A tryptophan, its broad ring projecting from a helix, marks the site on our target, a polymerase beta nucleotidyltransferase domain-containing protein from Flavobacterium. The binder is an antibody Fv. All structures and binding effects here are computed, not measured.

Target: MFGIYPKSYKEILNIIDSCQSINEVIIYGSRAKGNYKEGSDIDITLLGEISKEDFSKLWHNLDDSYIPYKFDISIYNNLKSESLIEHIKRVGKTLYKRKY

Starting antibody: VH: QVQLVESGGGVVRPGRSLRLSCAASGFTGRAKEMNWVRQAPGKGLEWVAYIFSGGSQIYYRDSVKGRFTISRDDSKNTLYLQMNSLRTEDTAVYYCARMTKPEAEDLIPYDFIDVWGLGTTVTVSS VL: DIVMTQSPLSLSVTPGEPASISCRSSQSLLDKHGANRLDWYLQKPGHSPQLLIYLVSNRDSGVPDRFSGSGSGTEYTLKISRVEAEDVGVYYCMQSLQFPLTFGQGTKLEIK

Backbone model:
């Protein structure tokens, strides 16, 4: 999925799931477009009313993990760049969506 | 505290090889992003190479591509630079350097070099 | 490659007086998130470089508030409001927008 190793993919989803204020995560950039290289970043943006605690938890847990990918993490509602927002709307794909 | 200590420098003739090591200690997390930066005698700083944890991203300055190989052993928190076909212009102090992100108060990811090693001297002369 | 150009390359300053160092990039350092990817380093005599300011204007821990950074796009400035003897060394700007990472030539600050 998105050129991410299956073990890494599962670990990413588990870390996101542990952060209760994160309702959905959108992957964008080359991994969403399908033109990624092996070393491409994982570009993700978070949907929900994200608490400072949950953002910090996500950031630190990904940083402390054995996941061999560099993450570019943002909160969608805080984005300022209109061109980035347009890109995400055009090519973004759901990586994670919280279930009840 | 993270400390970075380089080793493996020395005096060699052109065309020879050296392997530099950088040992990281004082670990409170993984050193995800590592660099080699060099400084020729009396000159400024020059970035050489970058590697991400697991080796998924590797970049070199053009003048060392094909001659230098950056690598790491994450289980030992050790960074390496294999330098082949050394030239006199490779003479420098070589620093290993960690990049990190700011604390998670800023919602935009940003990487910067926060820790520099002590440096190891490489001299390439006939 | 992004070329980083510093001026002046050398400064001689009387203690207590201000200093200003300019850094210009050959292209905008503005990234896709709206951040300008410019950092400042100080290399004191006989020492390794150390981080001074990251992301244009954020002082690293322990850096005195007499140091300030500003700028955007292609033009950036490091200011020292009152130079002290401990500020002697070579100052470098660096861009982290894209590889290769590139430094300015350095600005040597000395005390008169």
């Amino acid at each position: 999925m998105f050129g991410i190793y299956p073990k890494s993919y599962k670990e990413i989803l588990n870390i996101i799931d542990s952060c209760q204020s994160i309702n959905e995560v959108i992957i964008y950039g080359s991994r969403a477009k399908g033109n990624y290289k092996e070393g491409s970043d994982i570009d993700i943006t978070l949907l929900g009313e994200i608490s400072k605690e949950d953002f910090s938890k996500l950031w630190h847990n990904l940083d402390d993990s054995y996941i061999p990918y560099k993450f570019d993490i943002s909160i969608y509602n805080n984005l300022k760049s209109e061109s980035l927002i347009e890109h995400i709307k055009r090519v973004g794909k759901t990586l994670y969506k919280r279930k009840y | 505290q993270v400390q970075l200590v380089e080793s493996g420098g020395g005096v060699v003739r052109p065309g020879r090889s050296l392997r530099l090591s950088c040992a990281a200690s004082g670990f409170t997390g993984r050193a995800k992003e590592m660099n080699w930066v060099r400084q020729a005698p009396g000159k400024g700083l020059e970035w050489v190479a970058y590697i991400f944890s697991g080796g998924s991203q590797i970049y070199y300055r053009d003048s060392v591509k094909g001659r230098f190989t950056i690598s790491r052993d994450d289980s030992k928190n050790t960074l390496y630079l294999q330098m082949n076909s050394l030239r006199t212009e490779d003479t420098a102090v070589y620093y290993c350097a960690r990049m990190t992100k700011p604390e998670a108060e800023d919602l935009i990811p940003y990487d910067f070099i926060d820790v520099w090693g002590l440096g190891t001297t490489v001299t390439v002369s006939s | 490659d992004i070329v980083m150009t510093q001026s002046p390359l050398s400064l001689s300053v009387t203690p207590g007086e201000p200093a200003s160092i300019s850094c210009r990039s050959s292209q905008s350092l503005l990234d896709k998130h709206g951040a300008n990817r410019l950092d400042w380093y100080l290399q004191k005599p006989g020492h390794s470089p150390q981080l001074l300011i990251y992301l244009v204007s954020n002082r690293d821990s322990g850096v005195p508030d007499r140091f300030s950074g500003s700028g955007s796009g292609t033009e950036y400035t490091l200011k020292i409001s009152r130079v002290e003897a401990e500020d002697v060394g070579v100052y470098y700007c660096m861009q982290s927008l894209q590889f290769p990472l590139t430094f300015g030539q350095g600005t040597k600050l000395e005390i008169k």

Numbering runs sequentially along each chain. Antibody residues are marked heavy-chain or light-chain; all others belong to the target. Each round modifies the running best, initially the starting antibody.

Problem 1. Heavy-chain Ser56, in CDR-H2, hydrogen-bonds to the Pro68 backbone. What does p.Ser56Arg do?

Solution. Predicted binding is about the same, so serine stays. Arginine touches Pro68, hydrogen-bonds to Tyr5 and forms a salt bridge with Glu38, gains that may merely offset the lost backbone bond.

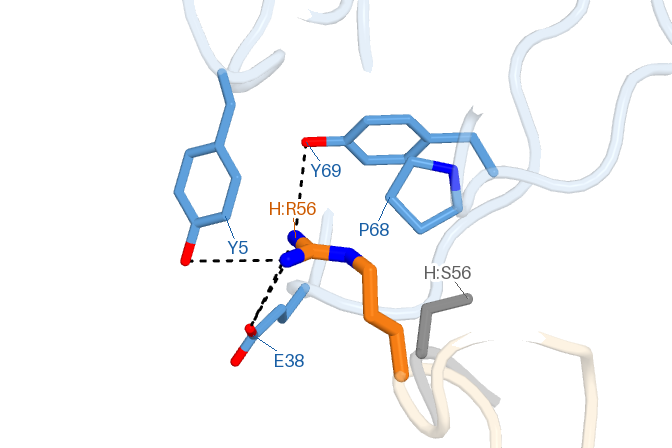
Heavy-chain p.Ser56Arg beside Tyr5, Glu38 and Pro68, with the old side chain gray, the new orange and target residues blue. Each close-up shows one of several predicted models, with close polar atoms joined by dashes; the text counts only contacts that most of the models share.

Problem 2. Heavy-chain Ser53 grazes Pro68, and heavy-chain Lys101, in CDR-H3, rests against Trp59. How do p.Ser53Ile and p.Lys101Leu fare together?

Solution. Predicted binding is far weaker, with no reliable bound arrangement. Crowding near Pro68 or loss of the charge could be responsible, but the pair hides which.

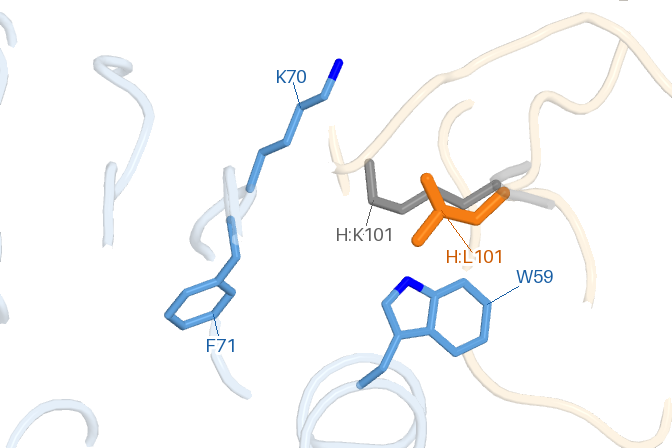
Heavy-chain p.Lys101Leu, overlaid on the earlier pose, near Trp59, Lys70 and Phe71.

Problem 3. Heavy-chain Gly54, in CDR-H2, has no lasting target contact. What follows from p.Gly54Leu?

Solution. Predicted binding hardly changes, and glycine stays. Leucine meets Tyr66 and heavy-chain Ser56 settles against Pro68, but heavy-chain Gln57 loses hydrogen bonds to Gly39 and Asp41, apparently an even trade.

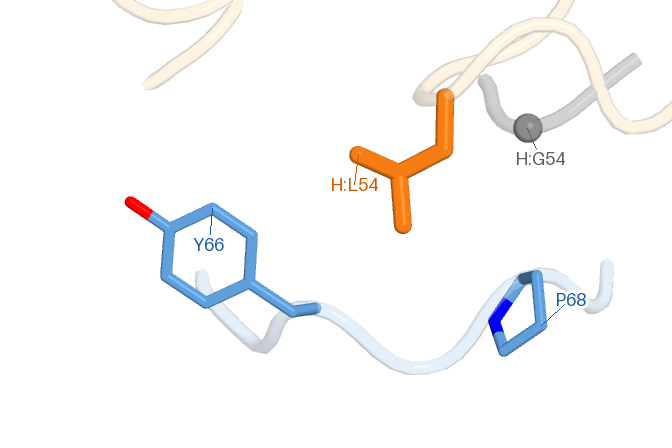
Heavy-chain p.Gly54Leu with Tyr66 and Pro68.

Problem 4. Heavy-chain Glu33, in CDR-H1, forms a salt bridge with Lys70. How does p.Glu33Asp compare?

Solution. It is predicted to bind worse, and its placement is uncertain. Aspartate keeps the charge but is one carbon shorter, so reach probably matters.

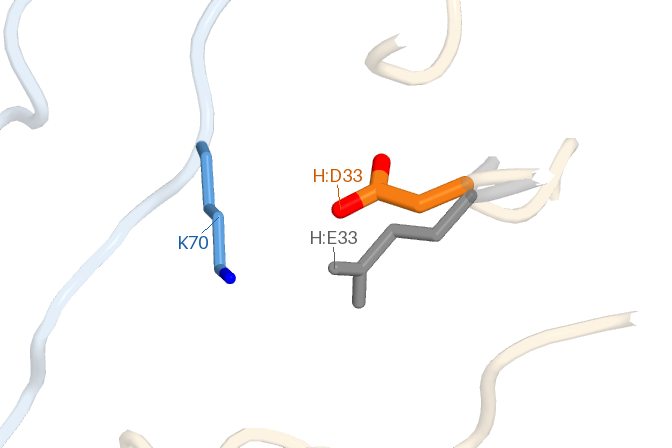
Heavy-chain p.Glu33Asp, overlaid on the earlier pose, near Lys70.

Problem 5. Heavy-chain Tyr50, in CDR-H2, only brushes Lys70. What happens with p.Tyr50Arg?

Solution. The replacement is predicted to impair binding severely, and no convincing complex emerges. The ring may support the surrounding loops, and a positive charge could also repel Lys70.

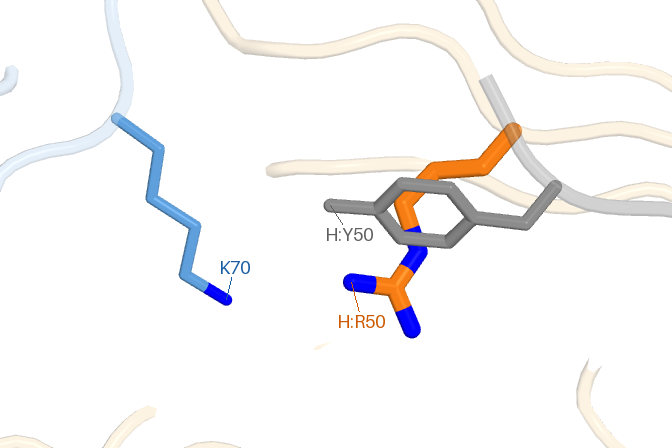
Heavy-chain p.Tyr50Arg beside Lys70.

Problem 6. Heavy-chain Tyr50 borders Lys70, while heavy-chain Ser56 bonds to the Pro68 backbone. What about p.Tyr50Val with p.Ser56Ala?

Solution. Predicted binding is far weaker, with no dependable pose. This fits a need for the tyrosine ring, although the missing serine hydroxyl may contribute.

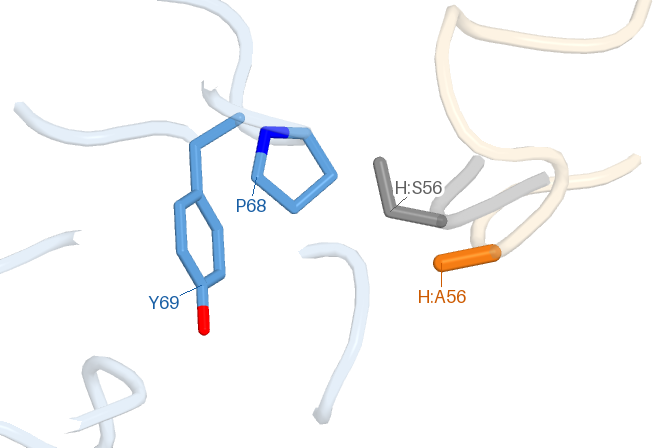
Heavy-chain p.Ser56Ala, overlaid on the earlier pose, near Pro68 and Tyr69.

Problem 7. Heavy-chain Arg30, in CDR-H1, lies against Tyr66 and hydrogen-bonds to the Ser65 backbone. What does p.Arg30Tyr bring?

Solution. The variant is predicted to bind far worse and cannot be placed reliably. Tyrosine probably cannot reproduce the flexible reach with which arginine donates hydrogen bonds to this loop.

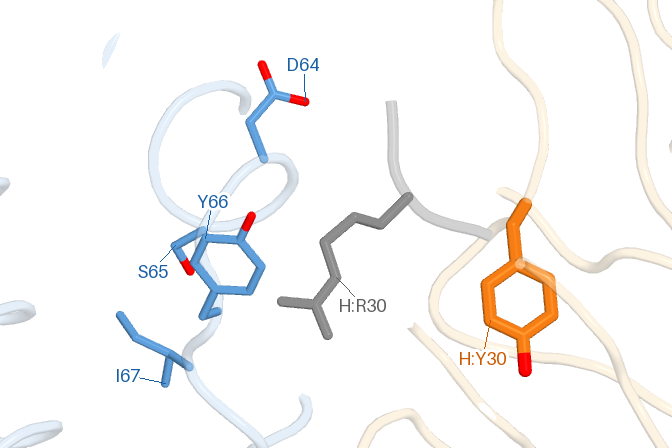
Heavy-chain p.Arg30Tyr, overlaid on the earlier pose, near Ser65 and Tyr66.

Problem 8. Light-chain His33, in CDR-L1, touches and hydrogen-bonds to Asp72. How does p.His33Val fare?

Solution. Predicted binding is much weaker, and the pose is unresolved. Valine offers neither a ring nor a side-chain donor, suggesting that at least one matters beside Asp72.

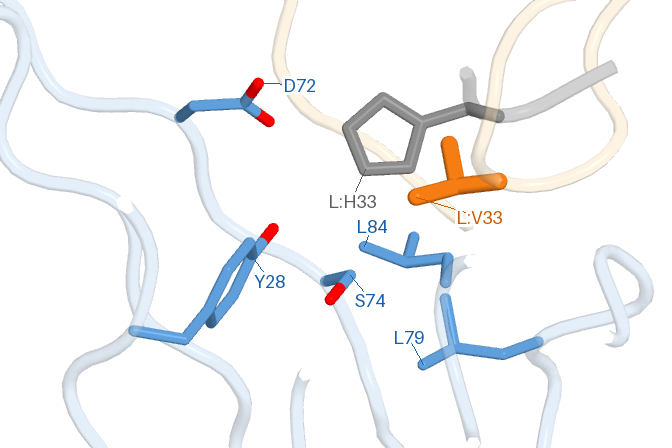
Light-chain p.His33Val with Tyr28, Asp72 and Ser74.

Problem 9. Heavy-chain Leu107, in CDR-H3, nestles against Phe55, Ile75 and Asn78. What is the effect of p.Leu107His?

Solution. Predicted binding is similar, so leucine stays. Histidine contacts Ser74 instead, heavy-chain Glu105 gains a salt bridge with Lys52, and heavy-chain Pro109 leaves Asp72. The new polar contacts may compensate for lost packing.

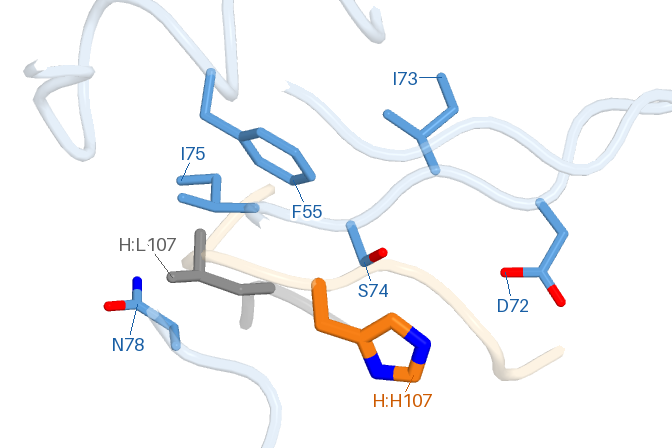
Heavy-chain p.Leu107His with Phe55, Ser74, Ile75 and Asn78.

Problem 10. Heavy-chain Lys32 touches Asp63 and bonds to the Ser65 and Ile67 backbones; light-chain Lys32 forms salt bridges with Asp43 and Asp72. What follows from heavy-chain p.Lys32Gln plus light-chain p.Lys32Trp?

Solution. The pair is predicted to impair binding greatly, leaving no trustworthy pose. Each replacement removes a positive charge near acidic target residues, so either or both could be responsible.

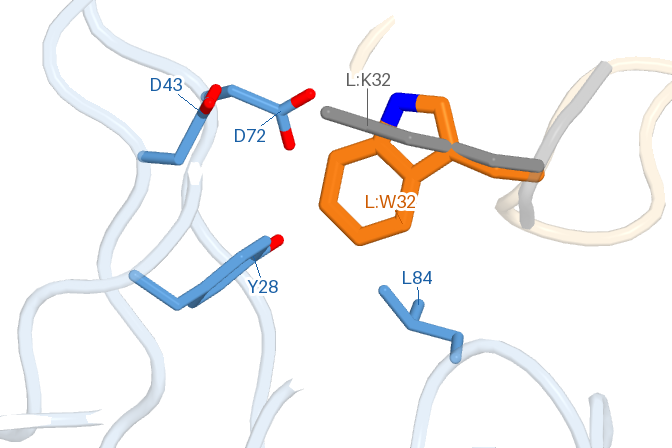
Light-chain p.Lys32Trp, overlaid on the earlier pose, near Asp43 and Asp72.

Problem 11. Heavy-chain Ser56 still bonds to the Pro68 backbone. How does p.Ser56Thr compare?

Solution. Predicted binding is essentially unchanged, and the starting antibody remains the running best. Threonine keeps that bond, leans on Pro68 and adds a backbone hydrogen bond with Gly39. Extra contacts here seem to count for little.

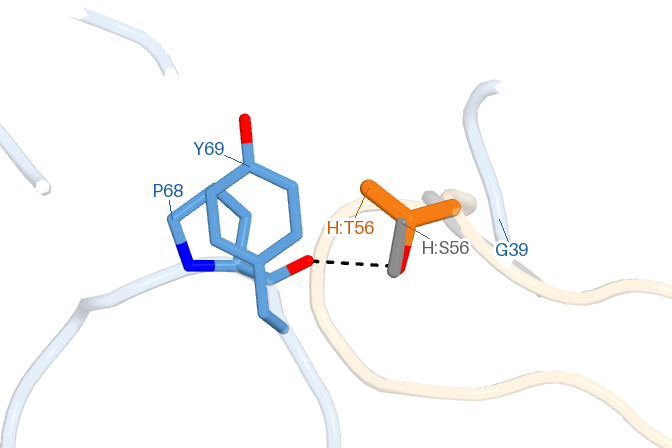
Heavy-chain p.Ser56Thr with Gly39, Pro68 and Tyr69.

Problem 12. Light-chain Gly34, in CDR-L1, makes no consistent target contact. What does p.Gly34Leu do?

Solution. It is predicted to improve binding, and the variant becomes the running best. Leucine reaches Lys80 and Ser81, plausibly covering the hydrocarbon stretch of that lysine.

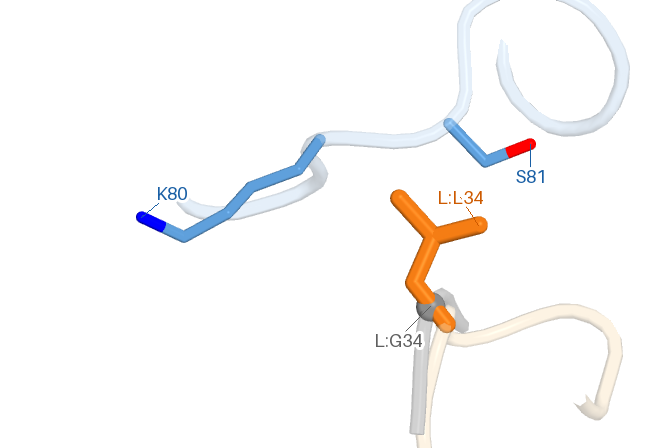
Light-chain p.Gly34Leu beside Lys80 and Ser81.

Problem 13. Light-chain Leu34 now rests on Lys80 and Ser81. What happens with p.Leu34Glu?

Solution. Predicted binding is weaker. Glutamate touches only Ser81 and forms no salt bridge with Lys80, suggesting that nonpolar packing serves this spot better than an opposite charge.

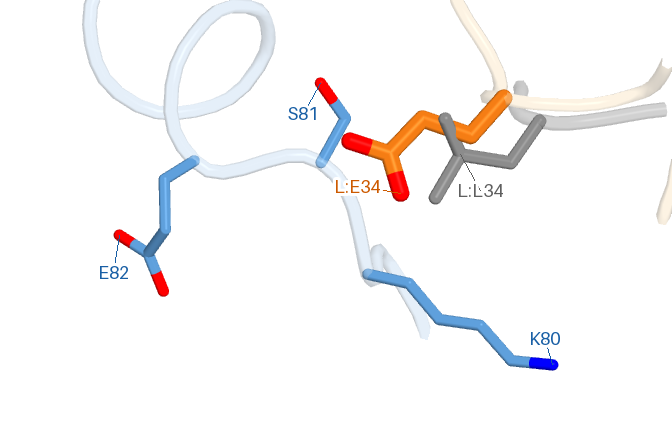
Light-chain p.Leu34Glu with Lys80, Ser81 and Glu82.

Problem 14. Heavy-chain Pro102, in CDR-H3, has no persistent target contact. How does p.Pro102Val fare?

Solution. The variant is predicted to bind far better and becomes the running best. Valine makes no lasting contact either, but heavy-chain Glu103 now touches and hydrogen-bonds to Trp59, and heavy-chain Ile108 meets Ser74, while heavy-chain Pro109 leaves Asp72. Removing proline's backbone constraint probably lets the loop settle differently.

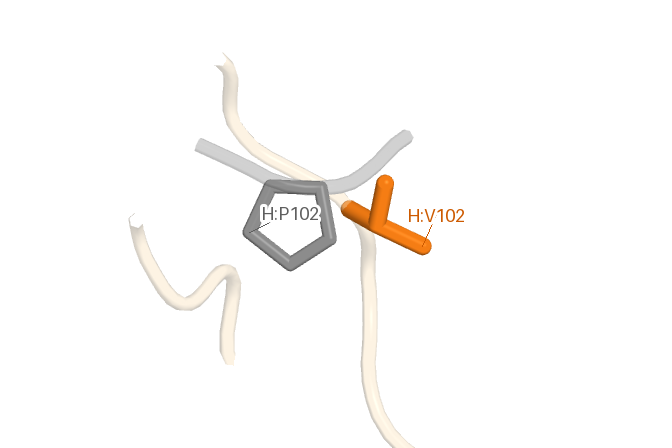
Heavy-chain p.Pro102Val, with no target residue close enough to draw.

Problem 15. Light-chain Leu34 still contacts Lys80 and Ser81. What about p.Leu34Tyr?

Solution. It is predicted to impair binding, so leucine stays. Tyrosine touches the same residues, and the contacts do not explain the difference.

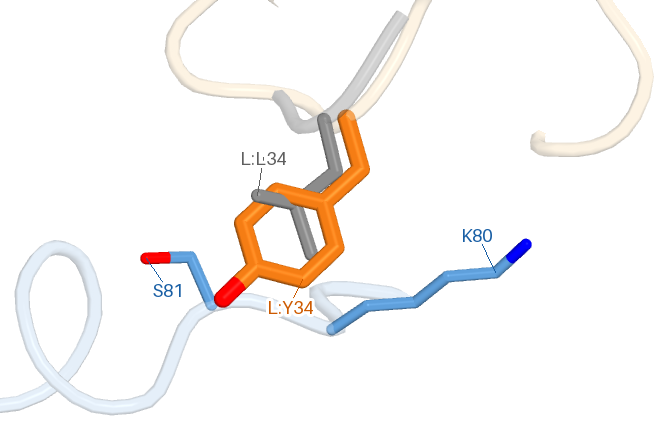
Light-chain p.Leu34Tyr beside Lys80 and Ser81.

Problem 16. Heavy-chain Phe52, in CDR-H2, lies along Pro68, Tyr69 and Lys70; heavy-chain Glu103 touches Ser56 and hydrogen-bonds to Trp59 on the target. What do p.Phe52Tyr and p.Glu103Phe do together?

Solution. Predicted binding is weaker. Tyrosine adds a bond to the Tyr69 backbone, while phenylalanine meets Phe55, Trp59 and Ile73 but cannot keep the Trp59 hydrogen bond. Among other shifts, heavy-chain Ile108 leaves Ser74. The losses may outweigh the gains, though neither replacement is tested alone.

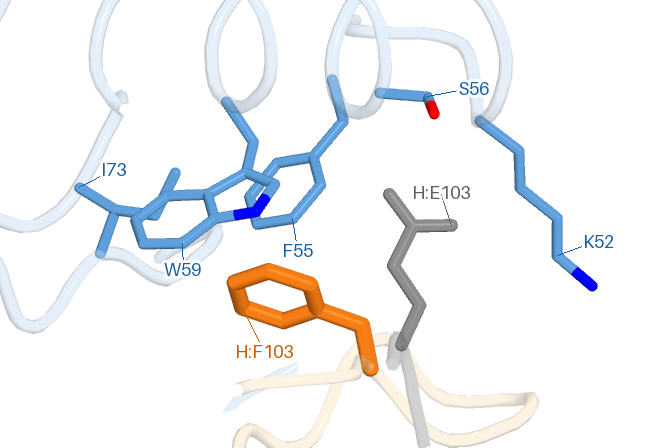
Heavy-chain p.Glu103Phe with Phe55, Trp59 and Ile73.

Problem 17. Heavy-chain Phe52 contacts Pro68 through Lys70, and heavy-chain Lys101 touches Trp59 and Asp63. How does p.Phe52Tyr fare with p.Lys101Ile?

Solution. The variant is predicted to bind far worse. Tyrosine loses Pro68, and isoleucine keeps only Trp59. As in round 2, removing a positive charge near Asp63 may be costly, but neither round isolates it.

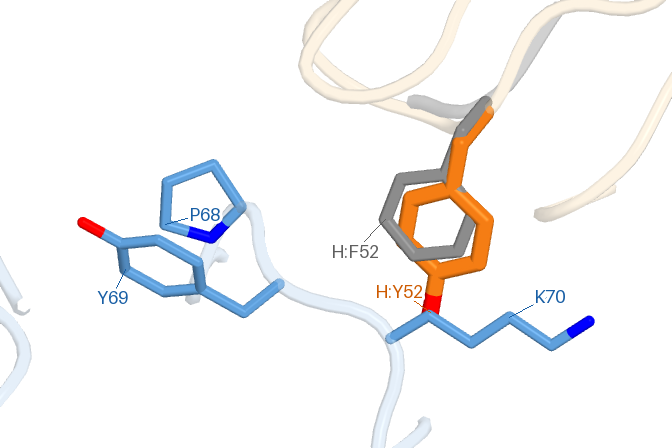
Heavy-chain p.Phe52Tyr with Pro68, Tyr69 and Lys70.

Problem 18. Heavy-chain Pro109 now sits against Phe55 and Trp59, and light-chain His33 bonds to Asp72. What follows from heavy-chain p.Pro109Val with light-chain p.His33Tyr?

Solution. Predicted binding is stronger, and both replacements are kept. Valine retains proline's partners. Tyrosine hydrogen-bonds to Tyr28 and Asp72 and reaches Ser74, Leu79 and Leu84, while light-chain Lys32 gains contacts with Tyr28 and Leu84. A larger ring that still donates a hydrogen bond plausibly suits this patch, though the credit belongs to the pair.

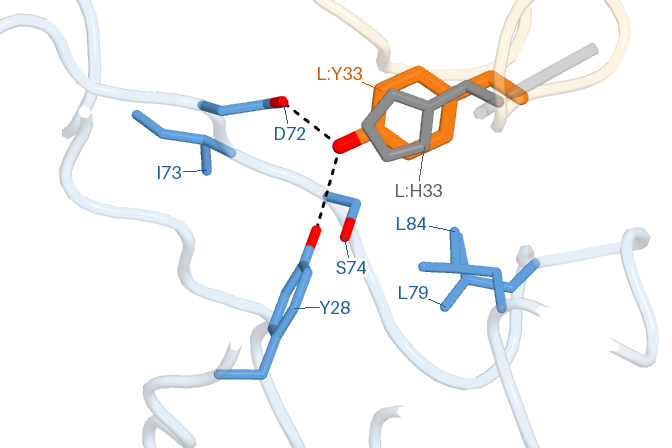
Light-chain p.His33Tyr with Tyr28, Asp72, Ser74, Leu79 and Leu84.

The overall best carries heavy-chain p.Pro102Val and p.Pro109Val with light-chain p.His33Tyr and p.Gly34Leu, and is predicted to bind far better than the start.

Final antibody: VH: QVQLVESGGGVVRPGRSLRLSCAASGFTGRAKEMNWVRQAPGKGLEWVAYIFSGGSQIYYRDSVKGRFTISRDDSKNTLYLQMNSLRTEDTAVYYCARMTKVEAEDLIVYDFIDVWGLGTTVTVSS VL: DIVMTQSPLSLSVTPGEPASISCRSSQSLLDKYLANRLDWYLQKPGHSPQLLIYLVSNRDSGVPDRFSGSGSGTEYTLKISRVEAEDVGVYYCMQSLQFPLTFGQGTKLEIK

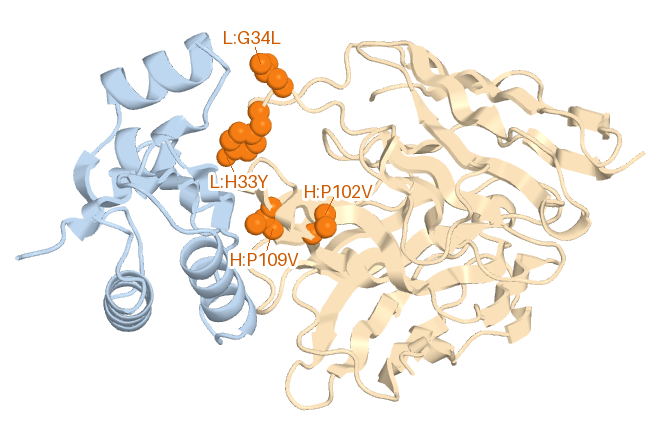
The final complex, target pale blue and binder pale orange, with side chains that differ from the start as orange spheres.

The predictions favor matched charges and hydrogen-bond donors: heavy-chain Glu33 and Asp111 at the target's Lys70, light-chain Lys32 at its Asp43 and Asp72, and heavy-chain Arg30, Lys32 and Lys101 along its stretch from Asp63 to Ile67. Around the target's Phe55 and Trp59, they favor nonpolar packing from heavy-chain positions 107 and 109 and hydrogen bonding from heavy-chain Glu103, with valine rather than proline just before it. On the light chain, they favor a hydrogen-bonding ring at 33 and leucine, rather than glycine, glutamate or tyrosine, at 34.

They disfavor shortening heavy-chain Glu33, exchanging heavy-chain Arg30 for tyrosine, or removing the ring at heavy-chain 50 or light-chain 33. Less certainly, since the evidence comes from paired replacements, they also disfavor giving up the interface lysines.